The target is pyridoxine/pyridoxamine 5'-phosphate oxidase, with the sequence: MLDLTGHRKEYTTRGLLESDAGTDPLLLFETWLREALALDLPEPYAMTLATATPTGMPSARILLMRHFDERGLVFFSNYHSRKGEELAANPHGAMVFFWPEVERQVRVEGLVERVEAEESDAYHQLRPPESRLGSAASPQSRAIAHRDILEDMVAALRRQYPDGPPRPPHWGGYRLVPSAFEFWQGRPSRLHDRLRFWRDGDGWLRQRLAP

The starting design is a 94-residue minibinder: SEERRRRFERKGEEAWDILVRLAGGDPRSARKLANRVLNRAVRRRGPDTAEQLARVFLKRASGKHRRAGERLLERYSREGLDRDDYFDDDDYYD

The two are predicted to dock like this:
């Protein structure tokens, strides 16, 4: 039995004021991500993606966000994985980015859509050949008897495609189209700052939330 | 190698400026945040690189932050004595 109640954090950062946050959460998210990258934080583009069945049974896993712009936040995955099946039946998704070294979280909620095939093809061509082999071979989220089965499939694909396979139809990009962002900044007072933005027409409403 | 050294220094200076701003200009808070970055640098890139980054932080530190920069370099050039990390927040993640 592991008891973690004695593990406590002292907060050191100044906080998040409305004047610092601005009116466009994508710009704030970009600023926070750029700062995390400049501080060389571990994989600051990694996030937990939450999905759910139509009846509300949730699941979650860590993924890498590869791109974002005004249209939304892009990640790549197997369309037939558990998350893929859940998104096909229920397109709502949520992401959480966590940067503990600077005492920050960002939550993003929205509808998730597949990106255009051309966008998926373009990104796939940038991937290392070994990654492309893995994506083509893997029946992600499905039971396999032994790890050696995947190695055999990869070996066969490598023989057929020595420079890497084309993009498999089951692998490609998703875009979360944000309807809400929430920024969390830790503070020494334990009254941590929470600013939430939600879509309002072509712009955004912003409101401070209680911690 | 000269270009590589200058790039390292520029990135270190940028990191220090970010940490000072995140700390609200408070030298003790800036030092605590910098310790987290330097501790990671020790694990990820090794103690020599972490020491060089601490030297960049000290060189960049000015005014009221000078002493904080000196303490950072002392810690990362020799076995550090300051273990300030303390986790005390049941609602840390919301």

The site combines a helix bearing target E35, A38 and L39, the adjoining loop with D40 and P42, and two further stretches, K9 to R14 and E101 to E103. The binder's first helix lays I18, L19 and L22 over a nonpolar patch formed by target L39 and V102, while its second presents basic side chains to the surrounding carboxylates. All structures and outcomes described here come from computation and have not been checked in the laboratory.

The first trial applies E14D+L22F+G24L+F87T to the starting sequence, the initial working design. In the first helix, E14 touches target A38, while L22 touches target V102 and shares a backbone hydrogen bond with target R14. Of the loop residues, G24 grazes target R14 and F87 has no lasting partner. The result is a large predicted loss, with no reliable placement of the binder. Crowding near target R14 is possible, but no single change can be blamed.

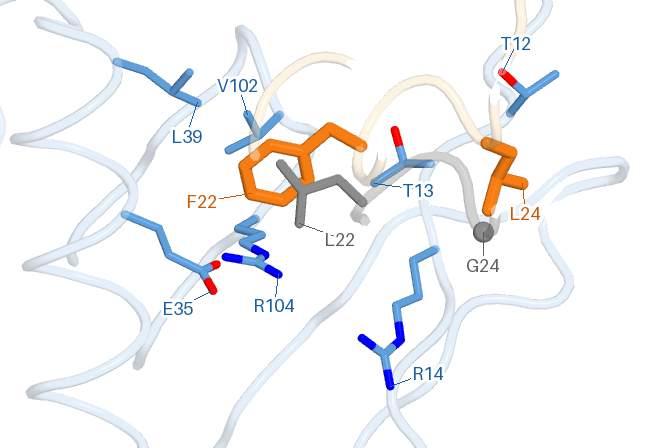
L22F+G24L is shown near target R14, L39 and V102, with old side chains in gray, new ones in orange and target residues in blue. Here and below, any dashes link polar atoms that lie close in one sampled model; the text follows the consensus of the predictions, so the two can differ.

E14M+R21M+R40W+R44Q replaces four charged residues. Besides the contact of E14 with target A38, R21 pairs with target E35, and in the second helix R44 pairs with target D40, while R40 engages that residue's backbone and target P42. The combination is expected to reduce affinity. The bound arrangement becomes uncertain, perhaps because the arginines facing the acidic surface help to orient the binder.

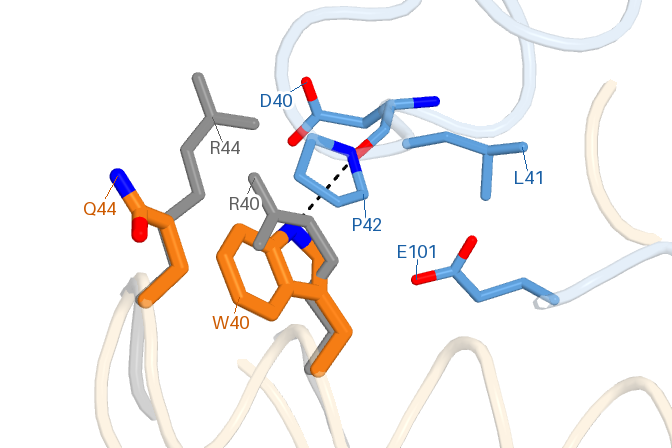
R40W+R44Q is shown beside target D40, L41, P42 and E101.

R21N+L22F+Y86F+D94E alters the binder's partners for target E35, R14 and V102, along with two loop residues outside the interface. Predicted affinity falls sharply, and no dependable complex emerges. Asparagine cannot form the salt bridge of R21, which may contribute.

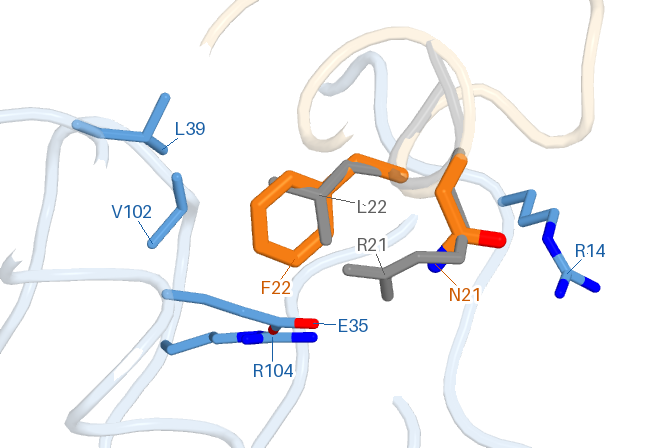
R21N+L22F is shown with target R14, E35, V102 and R104.

F87W enlarges a binder loop residue that has no persistent contact with the target. Predicted affinity is essentially unchanged. Although the binder shifts, tryptophan finds no partner either, and the change is not kept.

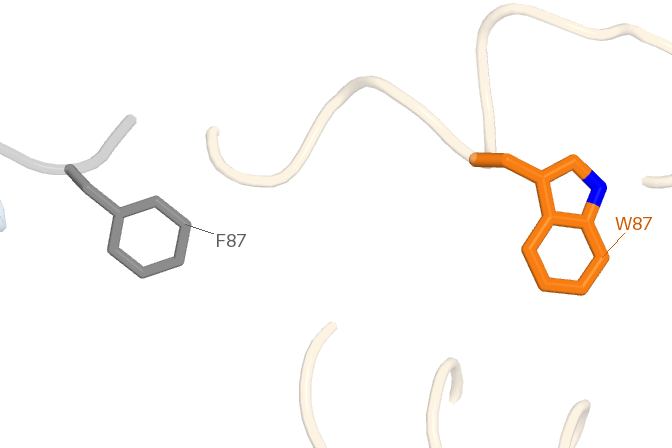
F87W is shown with the old binder superposed on the new pose and no target residue nearby.

D89L removes a charge from the same loop, again at a position without stable contacts. The modelled effect is neutral. The binder moves, but leucine stays unengaged, so the starting sequence remains the working design.

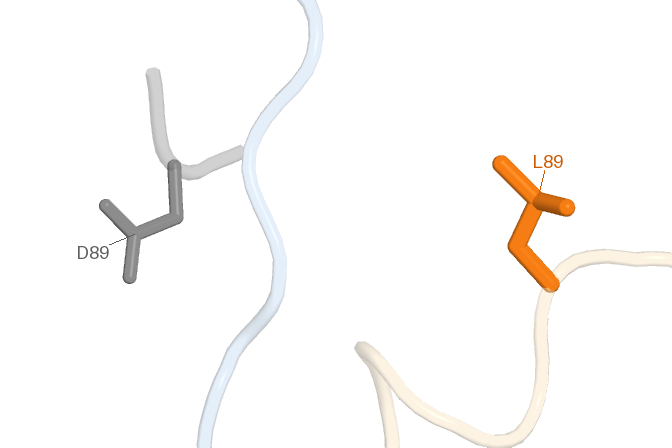
D89L is shown with the old binder overlaid on the new pose and no target residue in range.

A41R places a long, basic side chain in the second helix, where alanine makes no consistent contact. This is expected to enhance affinity and enters the working design. R41 forms a salt bridge with target D40, joining binder R44 and R45. In addition, R40 now pairs with target E101 and R44 rests on target P42. The extra charge and reach probably suit this acidic loop.

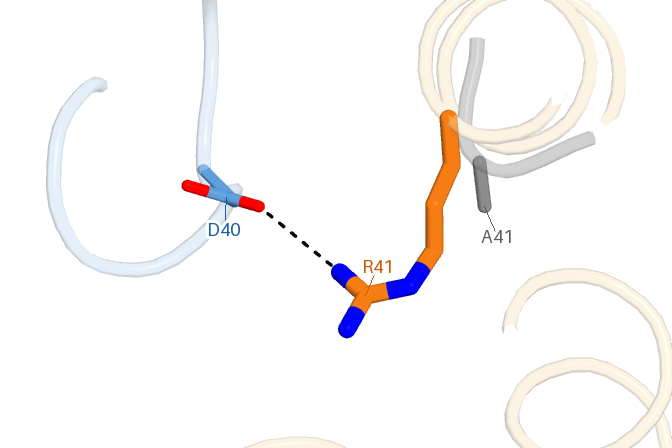
A41R is shown with target D40.

R45V exchanges one of the second-helix arginines paired with target D40 for a short, branched residue. A large predicted loss follows, and the binder can no longer be placed with confidence. The neighbouring arginines apparently cannot compensate, although valine's poor fit to helices could also matter.

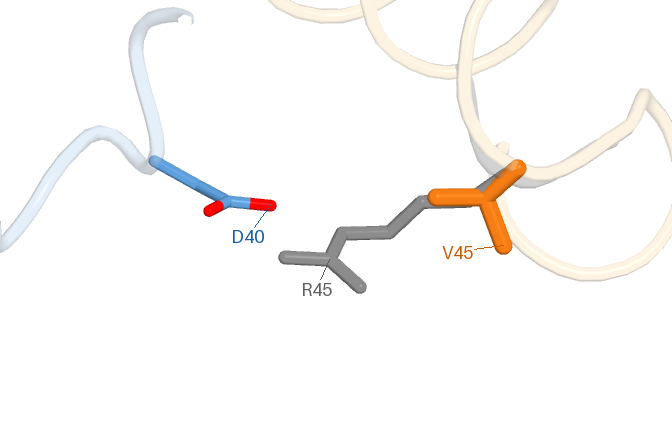
R45V is shown near target D40, with the variant superposed on the earlier pose.

L33K introduces a charge where the second helix leans on target T13. It is expected to reduce affinity greatly. No well-defined complex results, which suggests that this position needs nonpolar packing and that positive charge is not useful everywhere on an acidic site.

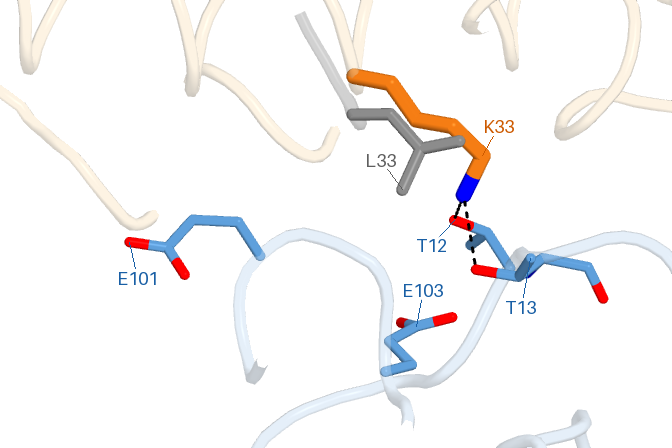
L33K is shown among target T12, T13, E101 and E103.

R40A truncates the second-helix arginine that now lies against target E101 and forms a salt bridge with it. The outcome is a large predicted gain, and the change is carried forward. A40 sits against target P42 and E101. A small, helix-favoring residue may fit here more easily than a long, flexible one, enough to outweigh the lost ion pair.

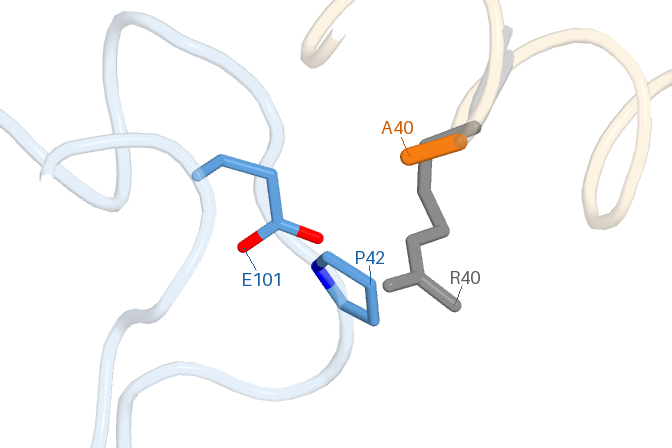
R40A is shown with target P42 and E101.

L22N+R36K+R41K+R44V spans both interface helices. L22 contacts target R14 and V102, R36 bonds to the backbone of target E10 and meets target E101 and E103, and R41 and R44 both pair with target D40. The predicted loss is large. In a shifted complex, N22 trades its contacts for a hydrogen bond to target R104. Both lysines keep their salt bridges, but K36 loses the backbone bond, and V44 retains only its packing against target P42. Lost hydrogen bonds, charge and nonpolar contact may all contribute.

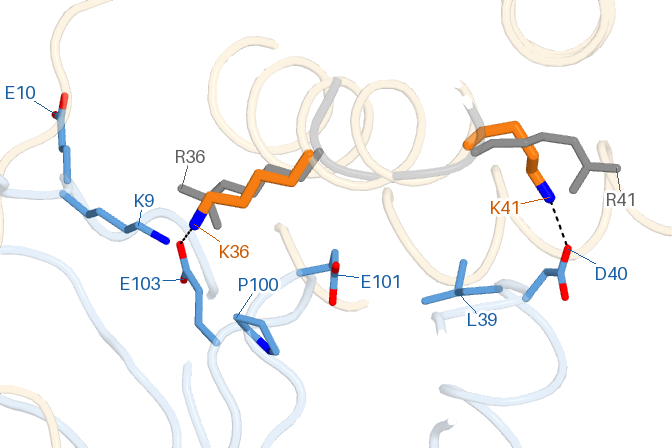
R36K+R41K is shown with target E10, D40, E101 and E103.

R4E reverses a charge in the first helix, at a position with no regular target partner. It brings neither a predicted gain nor a loss and is set aside. The glutamate likewise stays out of the interface.

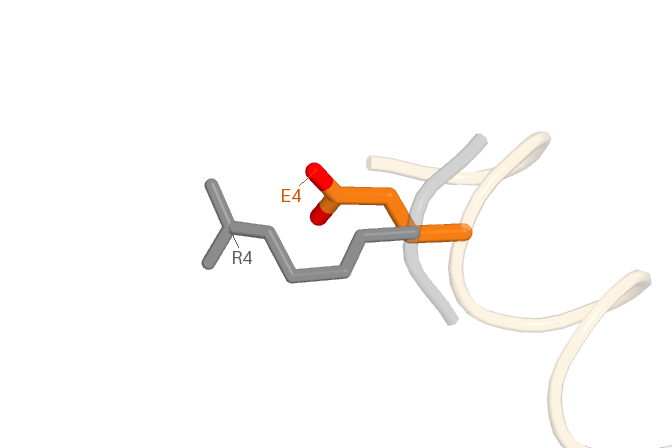
R4E is shown with no target residue close enough to draw.

R21F substitutes an aromatic ring for the first-helix arginine paired with target E35. This is expected to reduce affinity. F21 lies against target R14 instead, a contact that seems not to repay the missing salt bridge.

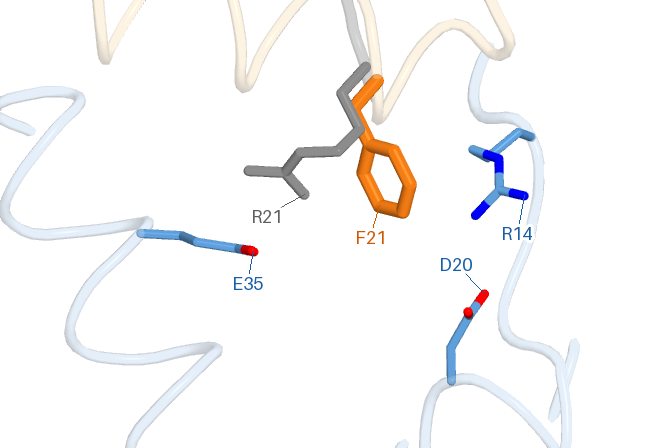
R21F is shown with target R14, D20 and E35.

In R4E+L19I+Y76F+Y92N, only L19 is an interface residue, touching target L39. Y76 lies in the fourth helix and Y92 in a loop. The set yields a predicted gain, and all four changes join the working design. I19 still touches target L39 and the others remain unengaged, so these contacts do not explain the result. R4E is neutral alone, and the remaining changes are not tested separately.

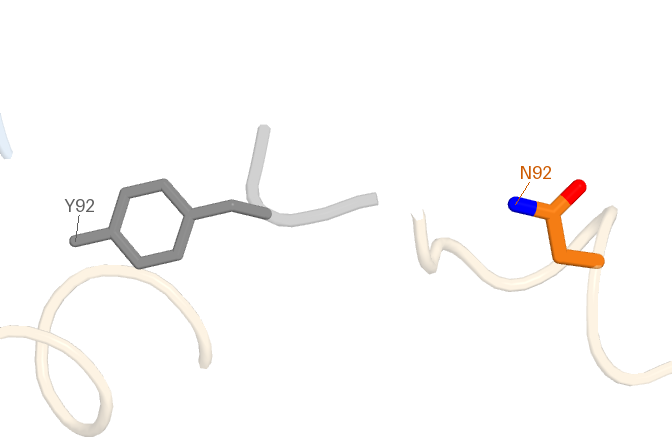
Y92N is shown with the old binder superposed on the new pose and no target residue nearby.

E14Y+L22F+R44K+R45K puts aromatic rings at the positions touching target A38 and V102, and lysines in place of two arginines paired with target D40. Modelled affinity drops steeply. Y14 keeps its partner, F22 additionally reaches target E35 and R104, and both salt bridges survive. However, K44 lacks the arginine's bond to the target D40 backbone and its contact with target P42, and binder S29 leaves target T12. Conserving charge may be insufficient, or the ring at position 22 may be too bulky.

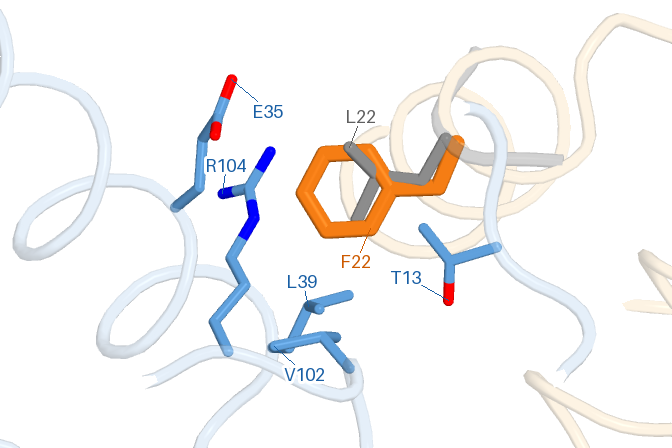
L22F is shown among target E35, L39, V102 and R104.

I18Y+I19V+R21K+S29E alters the two isoleucines covering target L39, the arginine bonded to target E35 and R14, and the second-helix serine on target T12. A large loss is predicted. The binder shifts, with Y18 spreading across target E35, A38 and L39, while V19, K21 and E29 make only glancing contacts. L22 leaves target V102, although A15 gains target L39 and A40 gains target P42. The tyrosine may wedge the helix out of position, and E29 may be repelled by target E10.

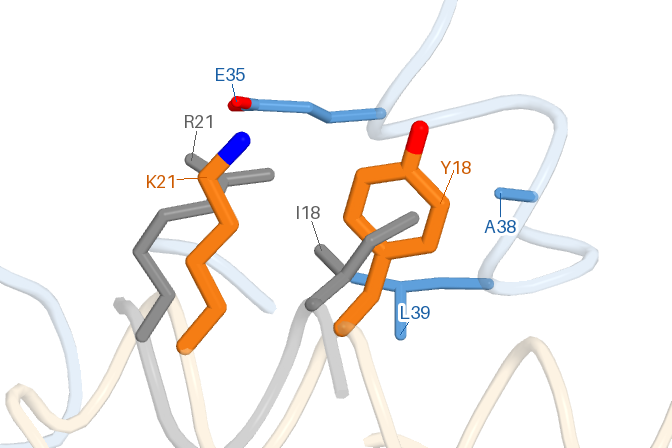
I18Y+R21K is shown against target E35, A38 and L39.

K32R modifies the second-helix residue that pairs with target E10 and rests on target T12. Affinity is expected to stay about the same. Arginine preserves both interactions and adds some packing against target E10, so either basic residue appears adequate, and lysine is retained.

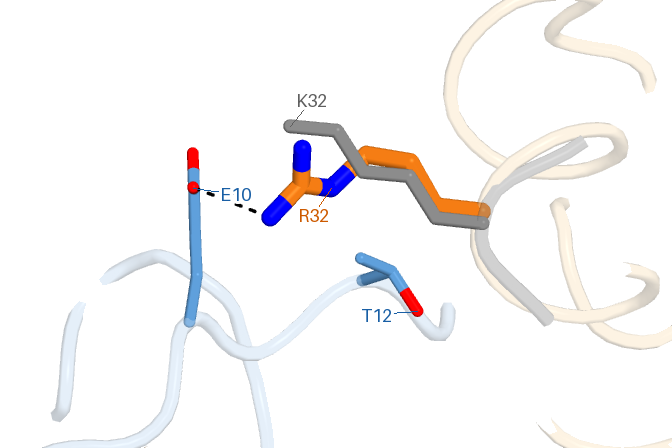
K32R is shown with target E10 and T12.

The best design overall carries R4E+L19I+R40A+A41R+Y76F+Y92N, with a confidently modelled interface and a large predicted gain over the start: SEEERRRFERKGEEAWDIIVRLAGGDPRSARKLANRVLNARVRRRGPDTAEQLARVFLKRASGKHRRAGERLLERFSREGLDRDDYFDDDDNYD

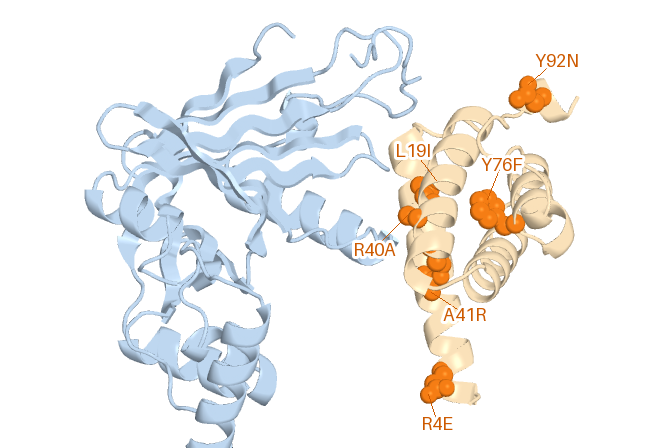
The final complex is shown with the target in pale blue, the binder in pale orange and the side chains that differ from the start as orange spheres.

Against this target, the predictions favor aliphatic packing bordered by basic side chains. Binder I18 and I19 cover target L39, L22 meets target V102, and L33 rests on target T13. Around them, R21 pairs with target E35, lysine or arginine at position 32 with target E10, R36 with target E103, and R41, R44 and R45 with target D40. At binder position 40, facing target P42 and E101, alanine is strongly preferred to arginine.

The predictions argue against a lysine at binder position 33 and against nonpolar replacements for R21 or R45. They also disfavor aromatic rings at positions 18 and 22, asparagine at 22, and lysine at 36 and 44, where arginine also bonds to the target backbone, although that evidence comes only from combined changes. Single changes outside the interface make little predicted difference.